Student: The target is ClpS, the Clp protease adapter of Neisseria meningitidis serogroup B: MTAQHQSDTLLHRLNTLPPKRYGVFLLNDDYTTMEFVVEILTEIFMLGQEQAVAVMLLVHHEGKGLCGTYTRDIAQTKQQQVMQRAKAEGHPLQCIVEEI

The starting design is an antibody Fv: VH: EVQLVESGGGLVQPGGSLRLSCAASGFTFNHNFMNWVRQAPGKGLEWVGEIINFLGVVTTHYAESVKGRFTISRDDSKNSLYLQMNSLKTEDTAVYYCARFPFSFGRRDRGDNQVDPWGQGTTVTVSS VL: DIVMTQTPLSLSVTPGQPASISCKSSQSLQRSNGKHKLNWVLQKPGQSPQRLIYEASNRDSGVPDRFSGSGSGTDFTLKISRVEAEDVGVYYCMQIRPPYTFGQGTKLEIK

Predicted complex (target, then binder):
């Protein structure tokens, strides 16, 4: 068990590094309803009602609120689900993904 | 037609307690931030705290100067807002106003031109 | 807490002349959506406060168009193009990010 075993061990360690984390955020606007924002948070992000209301109020007060943290592909899927639902129901709600 | 009326002010000794009320007419509290703001004699305006109730979730925030001593509550069935003031200090002497501050989400659907009402104020004097 | 600083604290104006009030915040009041969480409030003598301007530049209903608000980030201005006798009172800027804070007030008087 020489250079090949050491190389395989190093490759295994590199392959097990945790993936980068991405936050999914909602942005404030004046037209999207409070009810719709809470619906998004509960149905797409699986937040409980108390957490969903807290995030919605944070978006109101700070302009932006973290909905959840995911790997890149999951974060992008969540963003797309929000944007598709908002478009279907006629809301201008914006959802962004940022590396955290 | 939109009106807020405060009541319950008076003279109280330091360390005492007092409960203020604010009655609304011409609108309902539903989905609005309700706020207390005070003005000490000859001084500027100071925010005291806010309350909102949405989907049964009650959220409050307080200014640091009153945290732990003051409690805001509301009774939406009576369209009334309350401020319970405990452990009063001479620095709490002020005219107390209640006010509605709008919530941004859905605001444009309710019209941008609505006035945010303030009440006429009720005077609290904390003095030995 | 966000500190709001108004200048001047007192202003004496001849009727028909313009007036300008500055408000500076210790932190940016601009949110991710480009809106500014800054209001202007007037307290006329013997009256309760009333909002004049919301989101830095939007007049409330019934506010005369001689009032205008402008600014961004940390620097905001209220202008009155032609001061009238009914404009006397104390003007406050107010930021609406909890804990909400007010400027010290600017007292407007007629010469």
């Amino acid at each position: 068990m020489t250079a090949q075993h050491q190389s395989d061990t190093l490759l295994h360690r590199l392959n097990t590094l945790p993936p980068k984390r991405y936050g999914v955020f909602l942005l404030n606007d004046d037209y999207t309803t409070m009810e719709f924002v809470v619906e998004i948070l509960t149905e797409i992000f699986m937040l409980g009602q108390e957490q969903a209301v807290a995030v919605m109020l944070l978006v109101h007060h700070e302009g932006k609120g973290l909905c959840g943290t995911y790997t890149r592909d999951i974060a992008q899927t969540k963003q797309q689900q929000v944007m598709q639902r908002a478009k279907a129901e006629g809301h201008p709600l914006q959802c962004i993904v940022e590396e955290i | 037609e939109v009106q807020l009326v405060e009541s319950g002010g008076g003279l109280v000794q330091p360390g005492g307690s007092l409960r203020l009320s604010c009655a609304a007419s011409g609108f309902t509290f539903n989905h609005n931030f309700m706020n207390w703001v005070r003005q000490a004699p000859g001084k500027g305006l100071e925010w005291v705290g806010e309350i909102i109730n949405f989907l049964g979730v009650v959220t409050t925030h307080y200014a640091e100067s009153v945290k732990g001593r003051f409690t805001i509550s509301r009774d939406d069935s009576k369209n009334s807002l309350y401020l319970q003031m405990n452990s009063l200090k001479t620095e709490d002497t002020a005219v107390y106003y209640c006010a509605r501050f709008p919530f941004s989400f859905g605001r444009r659907d309710r019209g941008d031109n609505q006035v945010d009402p303030w009440g006429q104020g009720t005077t609290v004097t904390v003095s030995s | 807490d966000i500190v709001m600083t108004q200048t001047p604290l007192s202003l004496s104006v001849t009727p028909g002349q313009p007036a300008s009030i500055s408000c500076k915040s210790s932190q940016s009041l601009q949110r991710s959506n480009g809106k500014h969480k800054l209001n202007w409030v007037l307290q006329k003598p013997g009256q309760s406060p009333q909002r004049l301007i919301y989101e830095a530049s939007n007049r409330d209903s019934g506010v005369p168009d001689r009032f205008s608000g402008s600014g961004s980030g940390t620097d905001f201005t209220l202008k009155i193009s032609r001061v009238e006798a009914e404009d006397v009172g104390v003007y406050y800027c107010m930021q609406i990010r909890p804990p909400y804070t007010f400027g010290q007030g600017t007292k407007l008087e007629i010469k």

How does it sit, numbering each chain sequentially?

Tutor: The structures and binding effects here are predicted, not measured, and could be mistaken. Heavy-chain CDR-H2 lies against the target's helices, with Phe54 touching target Met34, Glu35, Val38, Val53 and Met56. Heavy-chain Phe33 covers target Leu57, His60 and His61, while CDR-H3 reaches the target loop around Asp30. Light-chain Lys35 and Arg97 form salt bridges with target Asp30 and Glu62, respectively.

Student: What does heavy-chain I52Y do?

Tutor: It ranks about the same as the start, which stays. In CDR-H2, isoleucine touches target Leu57, and the larger tyrosine also reaches Met56. Heavy-chain Phe54 loses target Val53, however, so the extra bulk may simply trade one contact for another.

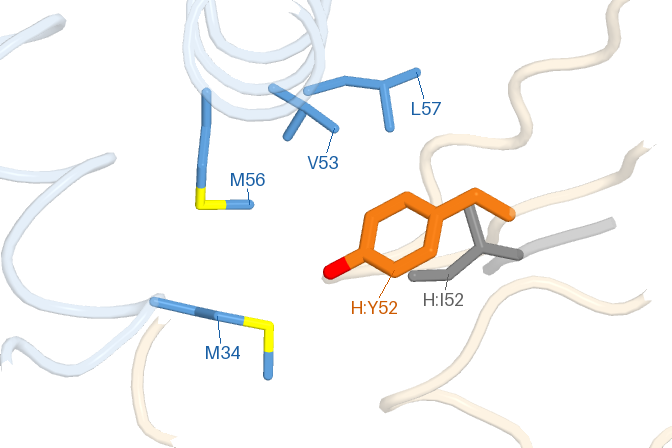
Heavy-chain I52Y, with the old side chain gray, the new one orange, and target Met34, Val53, Met56 and Leu57 blue. Only one of the repeated predictions is pictured each time, with dashes for its possible hydrogen bonds; some don't hold up in repeat predictions, and the text doesn't count them.

Student: And heavy-chain V57K, in the same loop?

Tutor: That variant is predicted to bind far worse than the start. Valine rests against target Glu50 and Val53, whereas with lysine no reliable pose emerges. A long, charged side chain may fit poorly here despite the nearby glutamate, but there are no dependable contacts to confirm that.

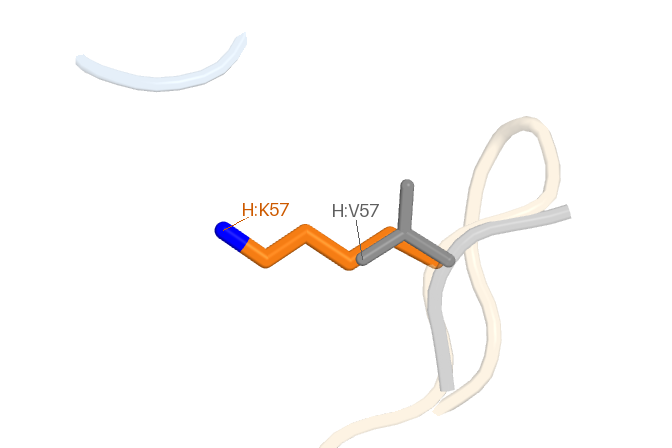
Heavy-chain V57K, with the old binder laid onto the new pose and no target residue close enough to draw.

Student: What about heavy-chain F33S, F54V and R108V together?

Tutor: They rank about level with the start and are not kept. Ser33 gives up the ring's contacts. Val54 retains target Met34, Val53 and Met56 but loses Glu35 and Val38, while Val108 adds a backbone hydrogen bond to target Asp30. Gains and losses may cancel.

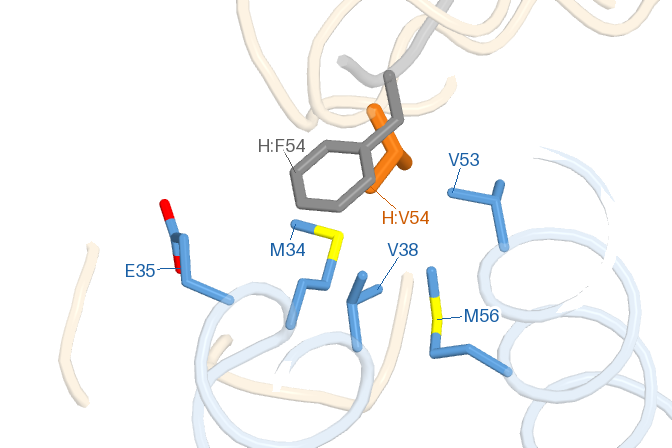
Heavy-chain F54V beside target Met34, Glu35, Val38, Val53 and Met56.

Student: How do heavy-chain E50S, F54W and F105I fare?

Tutor: Predicted binding is about unchanged, so the start remains. Ser50 loses a hydrogen bond to target His61, and Trp54 still covers target Met34, Val38 and Met56. Position 105 shifts from target Asp29, Thr32 and Val37 toward Met56 and Val59, keeping Met34. Both phenylalanine replacements are hydrophobic, which may explain the tolerance.

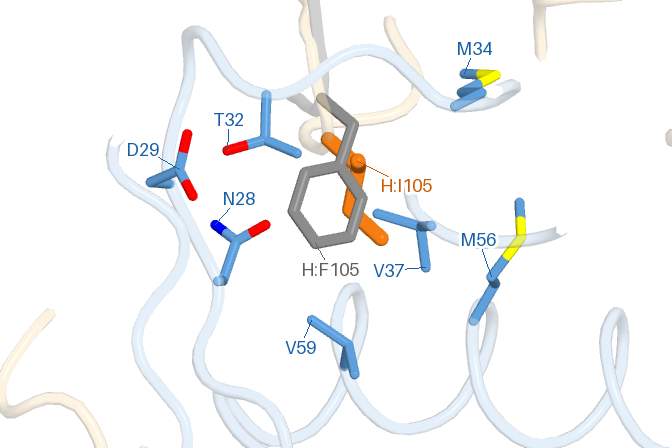
Heavy-chain F105I among target Asp29, Thr32, Met34, Val37, Met56 and Val59.

Student: And heavy-chain F33M, S104H and F105T?

Tutor: This variant ranks worse than the start. Met33 keeps only target His61, and His104 merely brushes the target. Small, polar Thr105 gives up phenylalanine's packing, including target Met34 and Val37. Lost hydrophobic contact is a plausible cause, though no substitution is isolated.

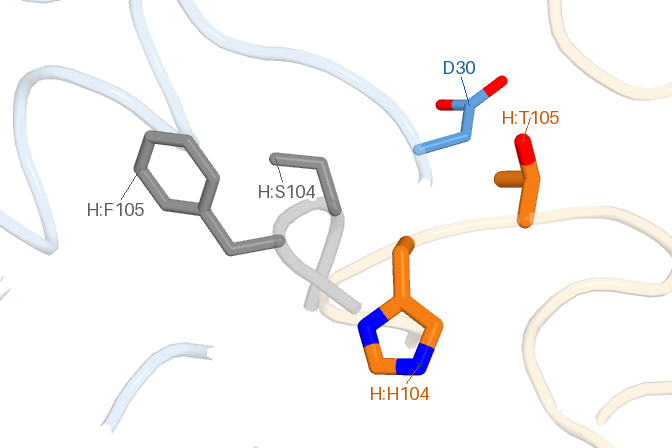
Heavy-chain F105T and S104H near target Asp30, with the old binder laid onto the new pose.

Student: What does heavy-chain F33S do alone?

Tutor: It is expected to be a weaker binder than the start. Serine in CDR-H1 seems too short to replace the ring against target Leu57, His60 and His61. This suggests that F54V, R108V or both compensate for it in the earlier combination.

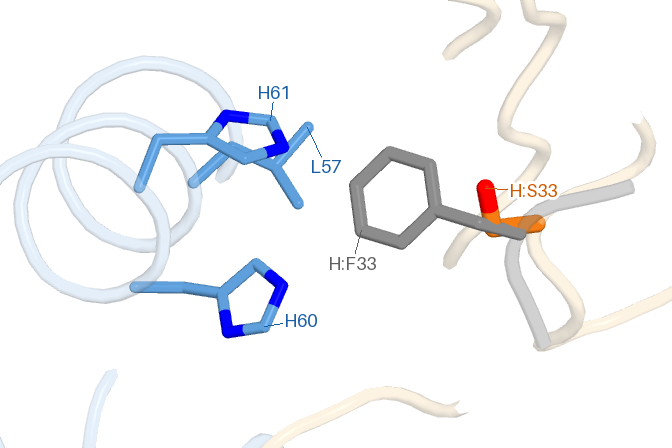
Heavy-chain F33S facing target Leu57, His60 and His61.

Student: What about heavy-chain F103I and D109G with light-chain S32G?

Tutor: This ranks far better and becomes the best design so far. In CDR-H3, Phe103 only grazes target His60, whereas Ile103 settles against Met34, Met56 and His60. Heavy-chain position 109 stays peripheral. In CDR-L1, Gly32 gains a backbone hydrogen bond with target Glu62. The branched side chain may fit better, and glycine may let its loop approach more closely, but the credit cannot be divided.

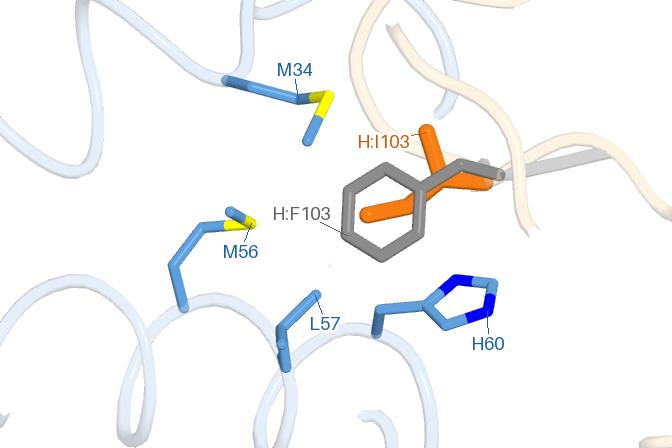
Heavy-chain F103I beside target Met34, Met56, Leu57 and His60.

Student: From there, what do heavy-chain F105M and light-chain N33D and K37R do?

Tutor: The variant is predicted to bind slightly better, and all three carry forward. Flexible Met105 keeps the ring's contacts with target Met34, Val37, Met56 and Val59. Asp33 hydrogen-bonds to target Asn28, where asparagine bonds to that residue's backbone, and Arg37 preserves lysine's bond to the target His60 backbone. Light-chain Arg31 and Lys35 gain salt bridges to target Glu62 and Asp30, which may contribute.

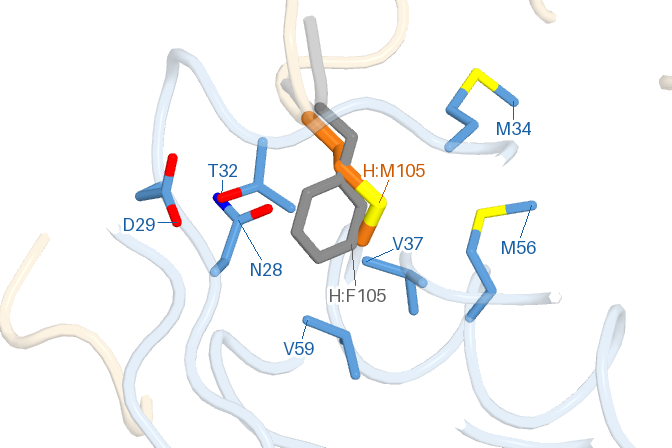
Heavy-chain F105M among target Asn28, Thr32, Met34, Val37, Met56 and Val59.

Student: And heavy-chain R107G with light-chain R31A and R97V?

Tutor: They rank about even with the best design so far, which stands. Gly107 loses a salt bridge to target Asp30 but retains the backbone bond, and both light-chain substitutions remove salt bridges to target Glu62. Either those bridges add little, or opposing effects are hidden in the combination.

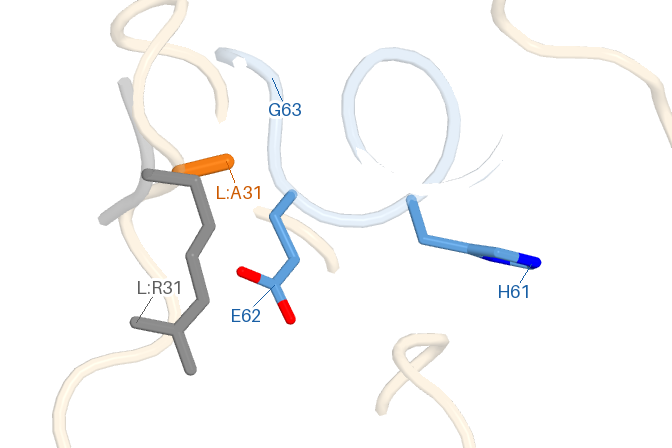
Light-chain R31A near target His61, Glu62 and Gly63.

Student: How about heavy-chain I103Y and S104T with light-chain G32L?

Tutor: Expect a far weaker binder. Tyr103 keeps target His60 but loses Met34, and Thr104 touches that methionine in place of serine's hydrogen bonds to target Asn28 and His60. Leu32 retains the backbone bond with target Glu62. The larger side chains may unsettle CDR-H3, although any of the three could be responsible.

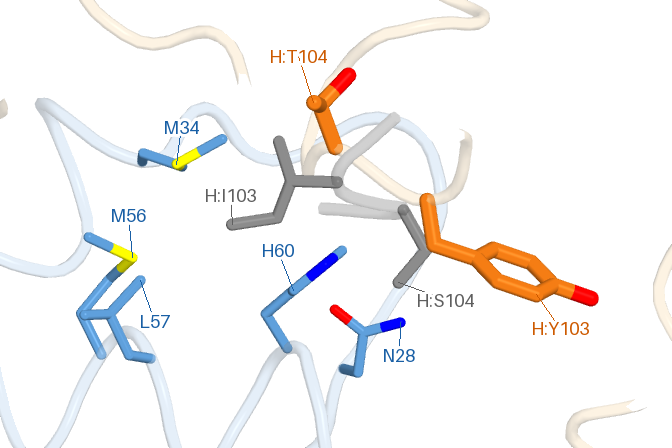
Heavy-chain S104T and I103Y beside target Asn28, Met34, Met56, Leu57 and His60.

Student: What happens with light-chain K35H?

Tutor: It ranks worse than the best design so far. Lysine pairs with target Asp30, while histidine, shorter and mostly neutral, makes no lasting contact. Heavy-chain Gly106 also loses its backbone bond to that aspartate, so lysine may help organize this region.

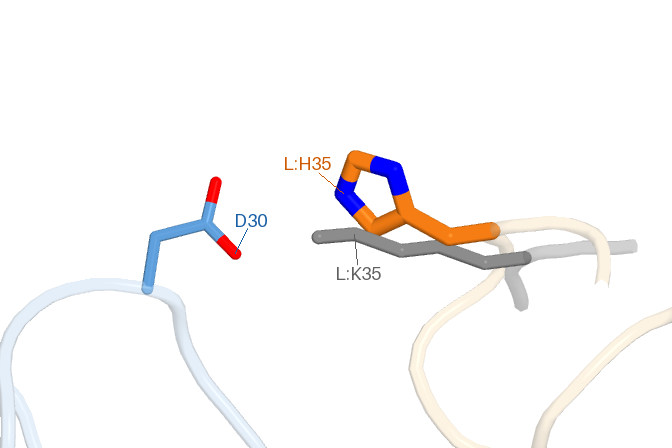
Light-chain K35H near target Asp30.

Student: And heavy-chain F54Q?

Tutor: It is predicted to bind far worse. Glutamine retains target Val53 and Met56 but loses Met34, Glu35 and Val38, and heavy-chain Ile103 loses its packing too. Since valine and tryptophan are tolerated in combinations, this patch probably needs hydrophobic character more than phenylalanine specifically.

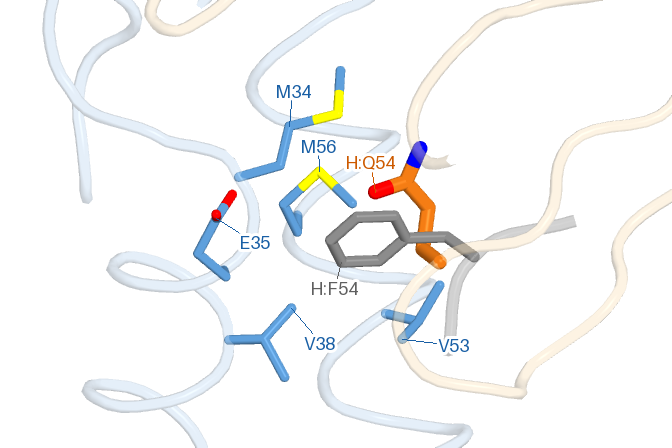
Heavy-chain F54Q beside target Met34, Glu35, Val38, Val53 and Met56.

Student: What does light-chain R97V do alone?

Tutor: It ranks better and becomes the best design so far. In CDR-L3, valine gives up arginine's salt bridge to target Glu62 and scarcely meets the target, while light-chain Arg37 gains a bond to the target His61 backbone. The contacts do not clearly explain the gain, though less crowding among positive charges might. It also suggests that heavy-chain R107G, light-chain R31A or both offset this benefit in the earlier variant.

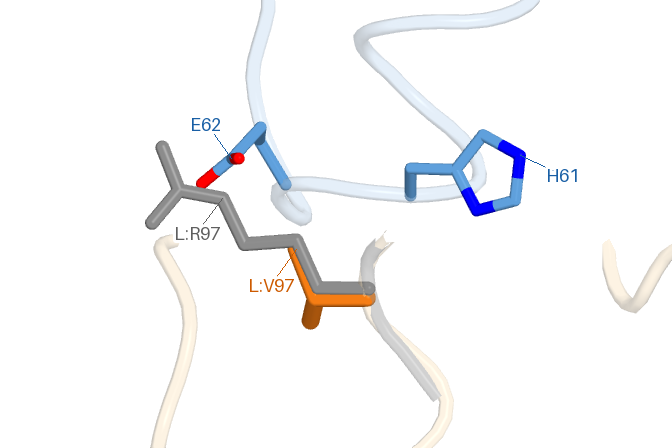
Light-chain R97V near target His61 and Glu62.

Student: What about heavy-chain G106H with light-chain R31K and K35H?

Tutor: That variant is expected to be a far weaker binder. Gly106 makes backbone bonds with target Asp29, Asp30 and Thr32, which histidine exchanges for contact with Tyr31. Lys31 keeps the bridge to target Glu62, but His35 loses the one to target Asp30. K35H is already unfavorable alone, and replacing glycine may further disturb the close backbone fit.

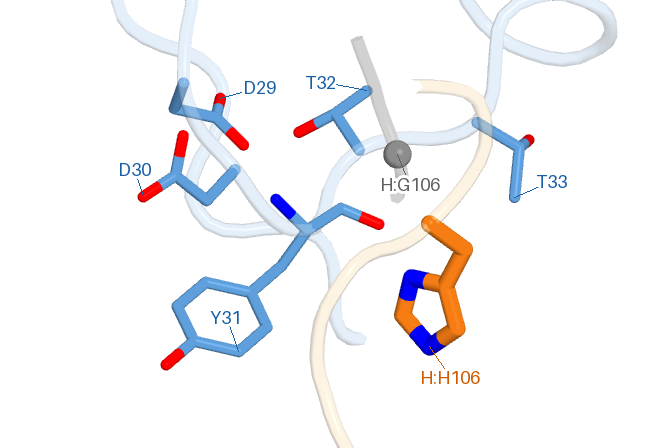
Heavy-chain G106H beside target Asp29, Asp30, Tyr31, Thr32 and Thr33.

Student: And light-chain R31K, D33T and R37I?

Tutor: Together they rank worse. Here Lys31 touches target Glu62 without a salt bridge. Thr33 trades bonds with target Asn28 and Gly63 for contact with Leu27, and Ile37 cannot donate arginine's hydrogen bonds to the target backbone at His60 and His61. This edge of the site appears to favor polar partners.

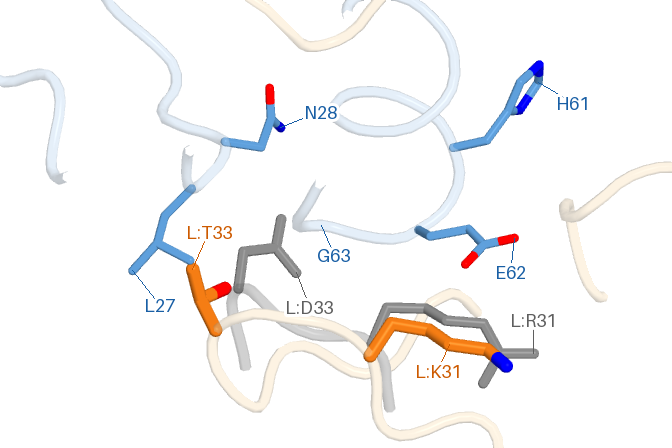
Light-chain D33T and R31K near target Leu27, Asn28, His61, Glu62 and Gly63.

Student: How do heavy-chain M105S and light-chain G32Y and R37H fare?

Tutor: They are predicted to bind far worse. Ser105 hydrogen-bonds to target Asn28, Asp29 and His60 but abandons methionine's hydrophobic contacts. Tyr32 reaches target Leu27 and Lys64 while losing the backbone bond with Glu62, and His37 loses arginine's bonds. The new polar contacts apparently cannot repay these combined losses.

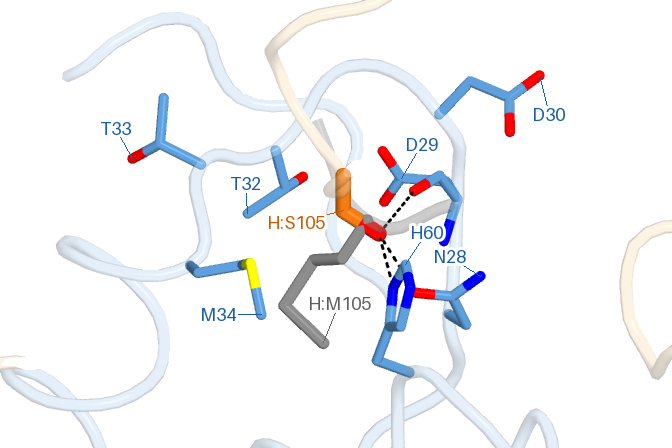
Heavy-chain M105S among target Asn28, Asp29, Asp30, Thr32, Met34 and His60.

Student: What does light-chain R31K do alone?

Tutor: It ranks about the same and is not kept. Lysine preserves arginine's packing and salt bridge with target Glu62, so either positive residue seems adequate. The setbacks in the combinations containing R31K therefore probably come from its companions.

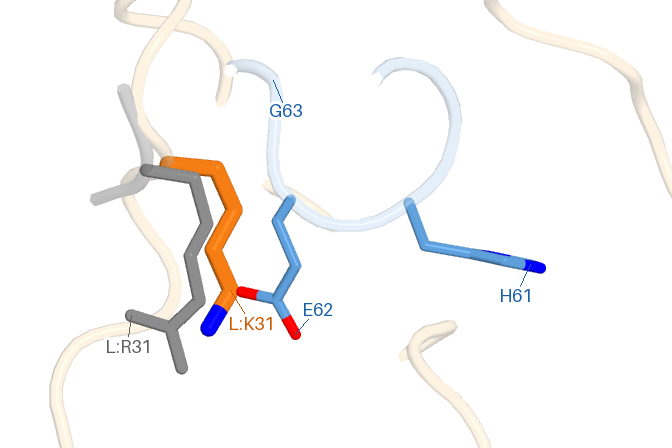
Light-chain R31K near target His61, Glu62 and Gly63.

Student: Which design is best overall?

Tutor: The one carrying heavy-chain F103I, F105M and D109G with light-chain S32G, N33D, K37R and R97V. It ranks far better than the start, and its interface is predicted with confidence.

Its sequence is: VH: EVQLVESGGGLVQPGGSLRLSCAASGFTFNHNFMNWVRQAPGKGLEWVGEIINFLGVVTTHYAESVKGRFTISRDDSKNSLYLQMNSLKTEDTAVYYCARFPISMGRRGRGDNQVDPWGQGTTVTVSS VL: DIVMTQTPLSLSVTPGQPASISCKSSQSLQRGDGKHRLNWVLQKPGQSPQRLIYEASNRDSGVPDRFSGSGSGTDFTLKISRVEAEDVGVYYCMQIVPPYTFGQGTKLEIK

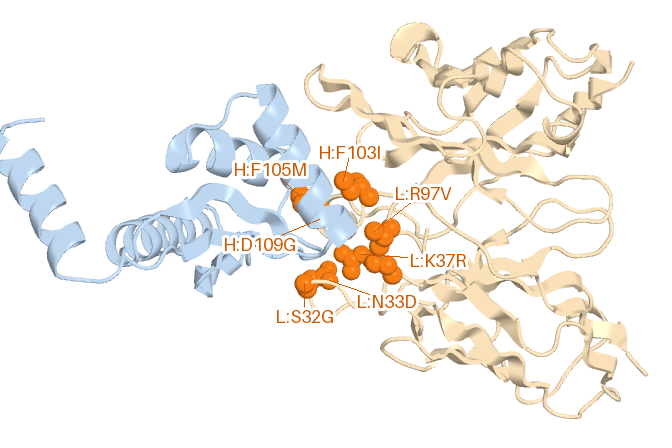
The whole final complex, with the target pale blue, the binder pale orange and side chains that differ from the start as orange spheres.

Student: So what does this target want from a binder?

Tutor: The predictions favor hydrophobic cover over its helices. That means a nonpolar residue at heavy-chain 54, a ring at heavy-chain 33 against target Leu57, His60 and His61, and side chains like heavy-chain Ile103 and Met105 around target Met34, although support for that pair comes only from combinations.

Around this core, they favor close backbone contact and well-placed polar groups. Small heavy-chain Ser104 and Gly106 and light-chain Gly32 seem suited to the close approach. Light-chain Lys35 pairs with target Asp30, arginine or lysine at light-chain 31 meets target Glu62, and light-chain Asp33 and Arg37 supply hydrogen bonds.

The predictions argue against glutamine at heavy-chain 54, lysine at heavy-chain 57 and histidine at light-chain 35. They also disfavor combinations that put small polar residues at heavy-chain 105 or extra bulk at 104 or 106. Not every salt bridge is worth keeping: at light-chain 97, they favor a compact valine over an arginine that forms one.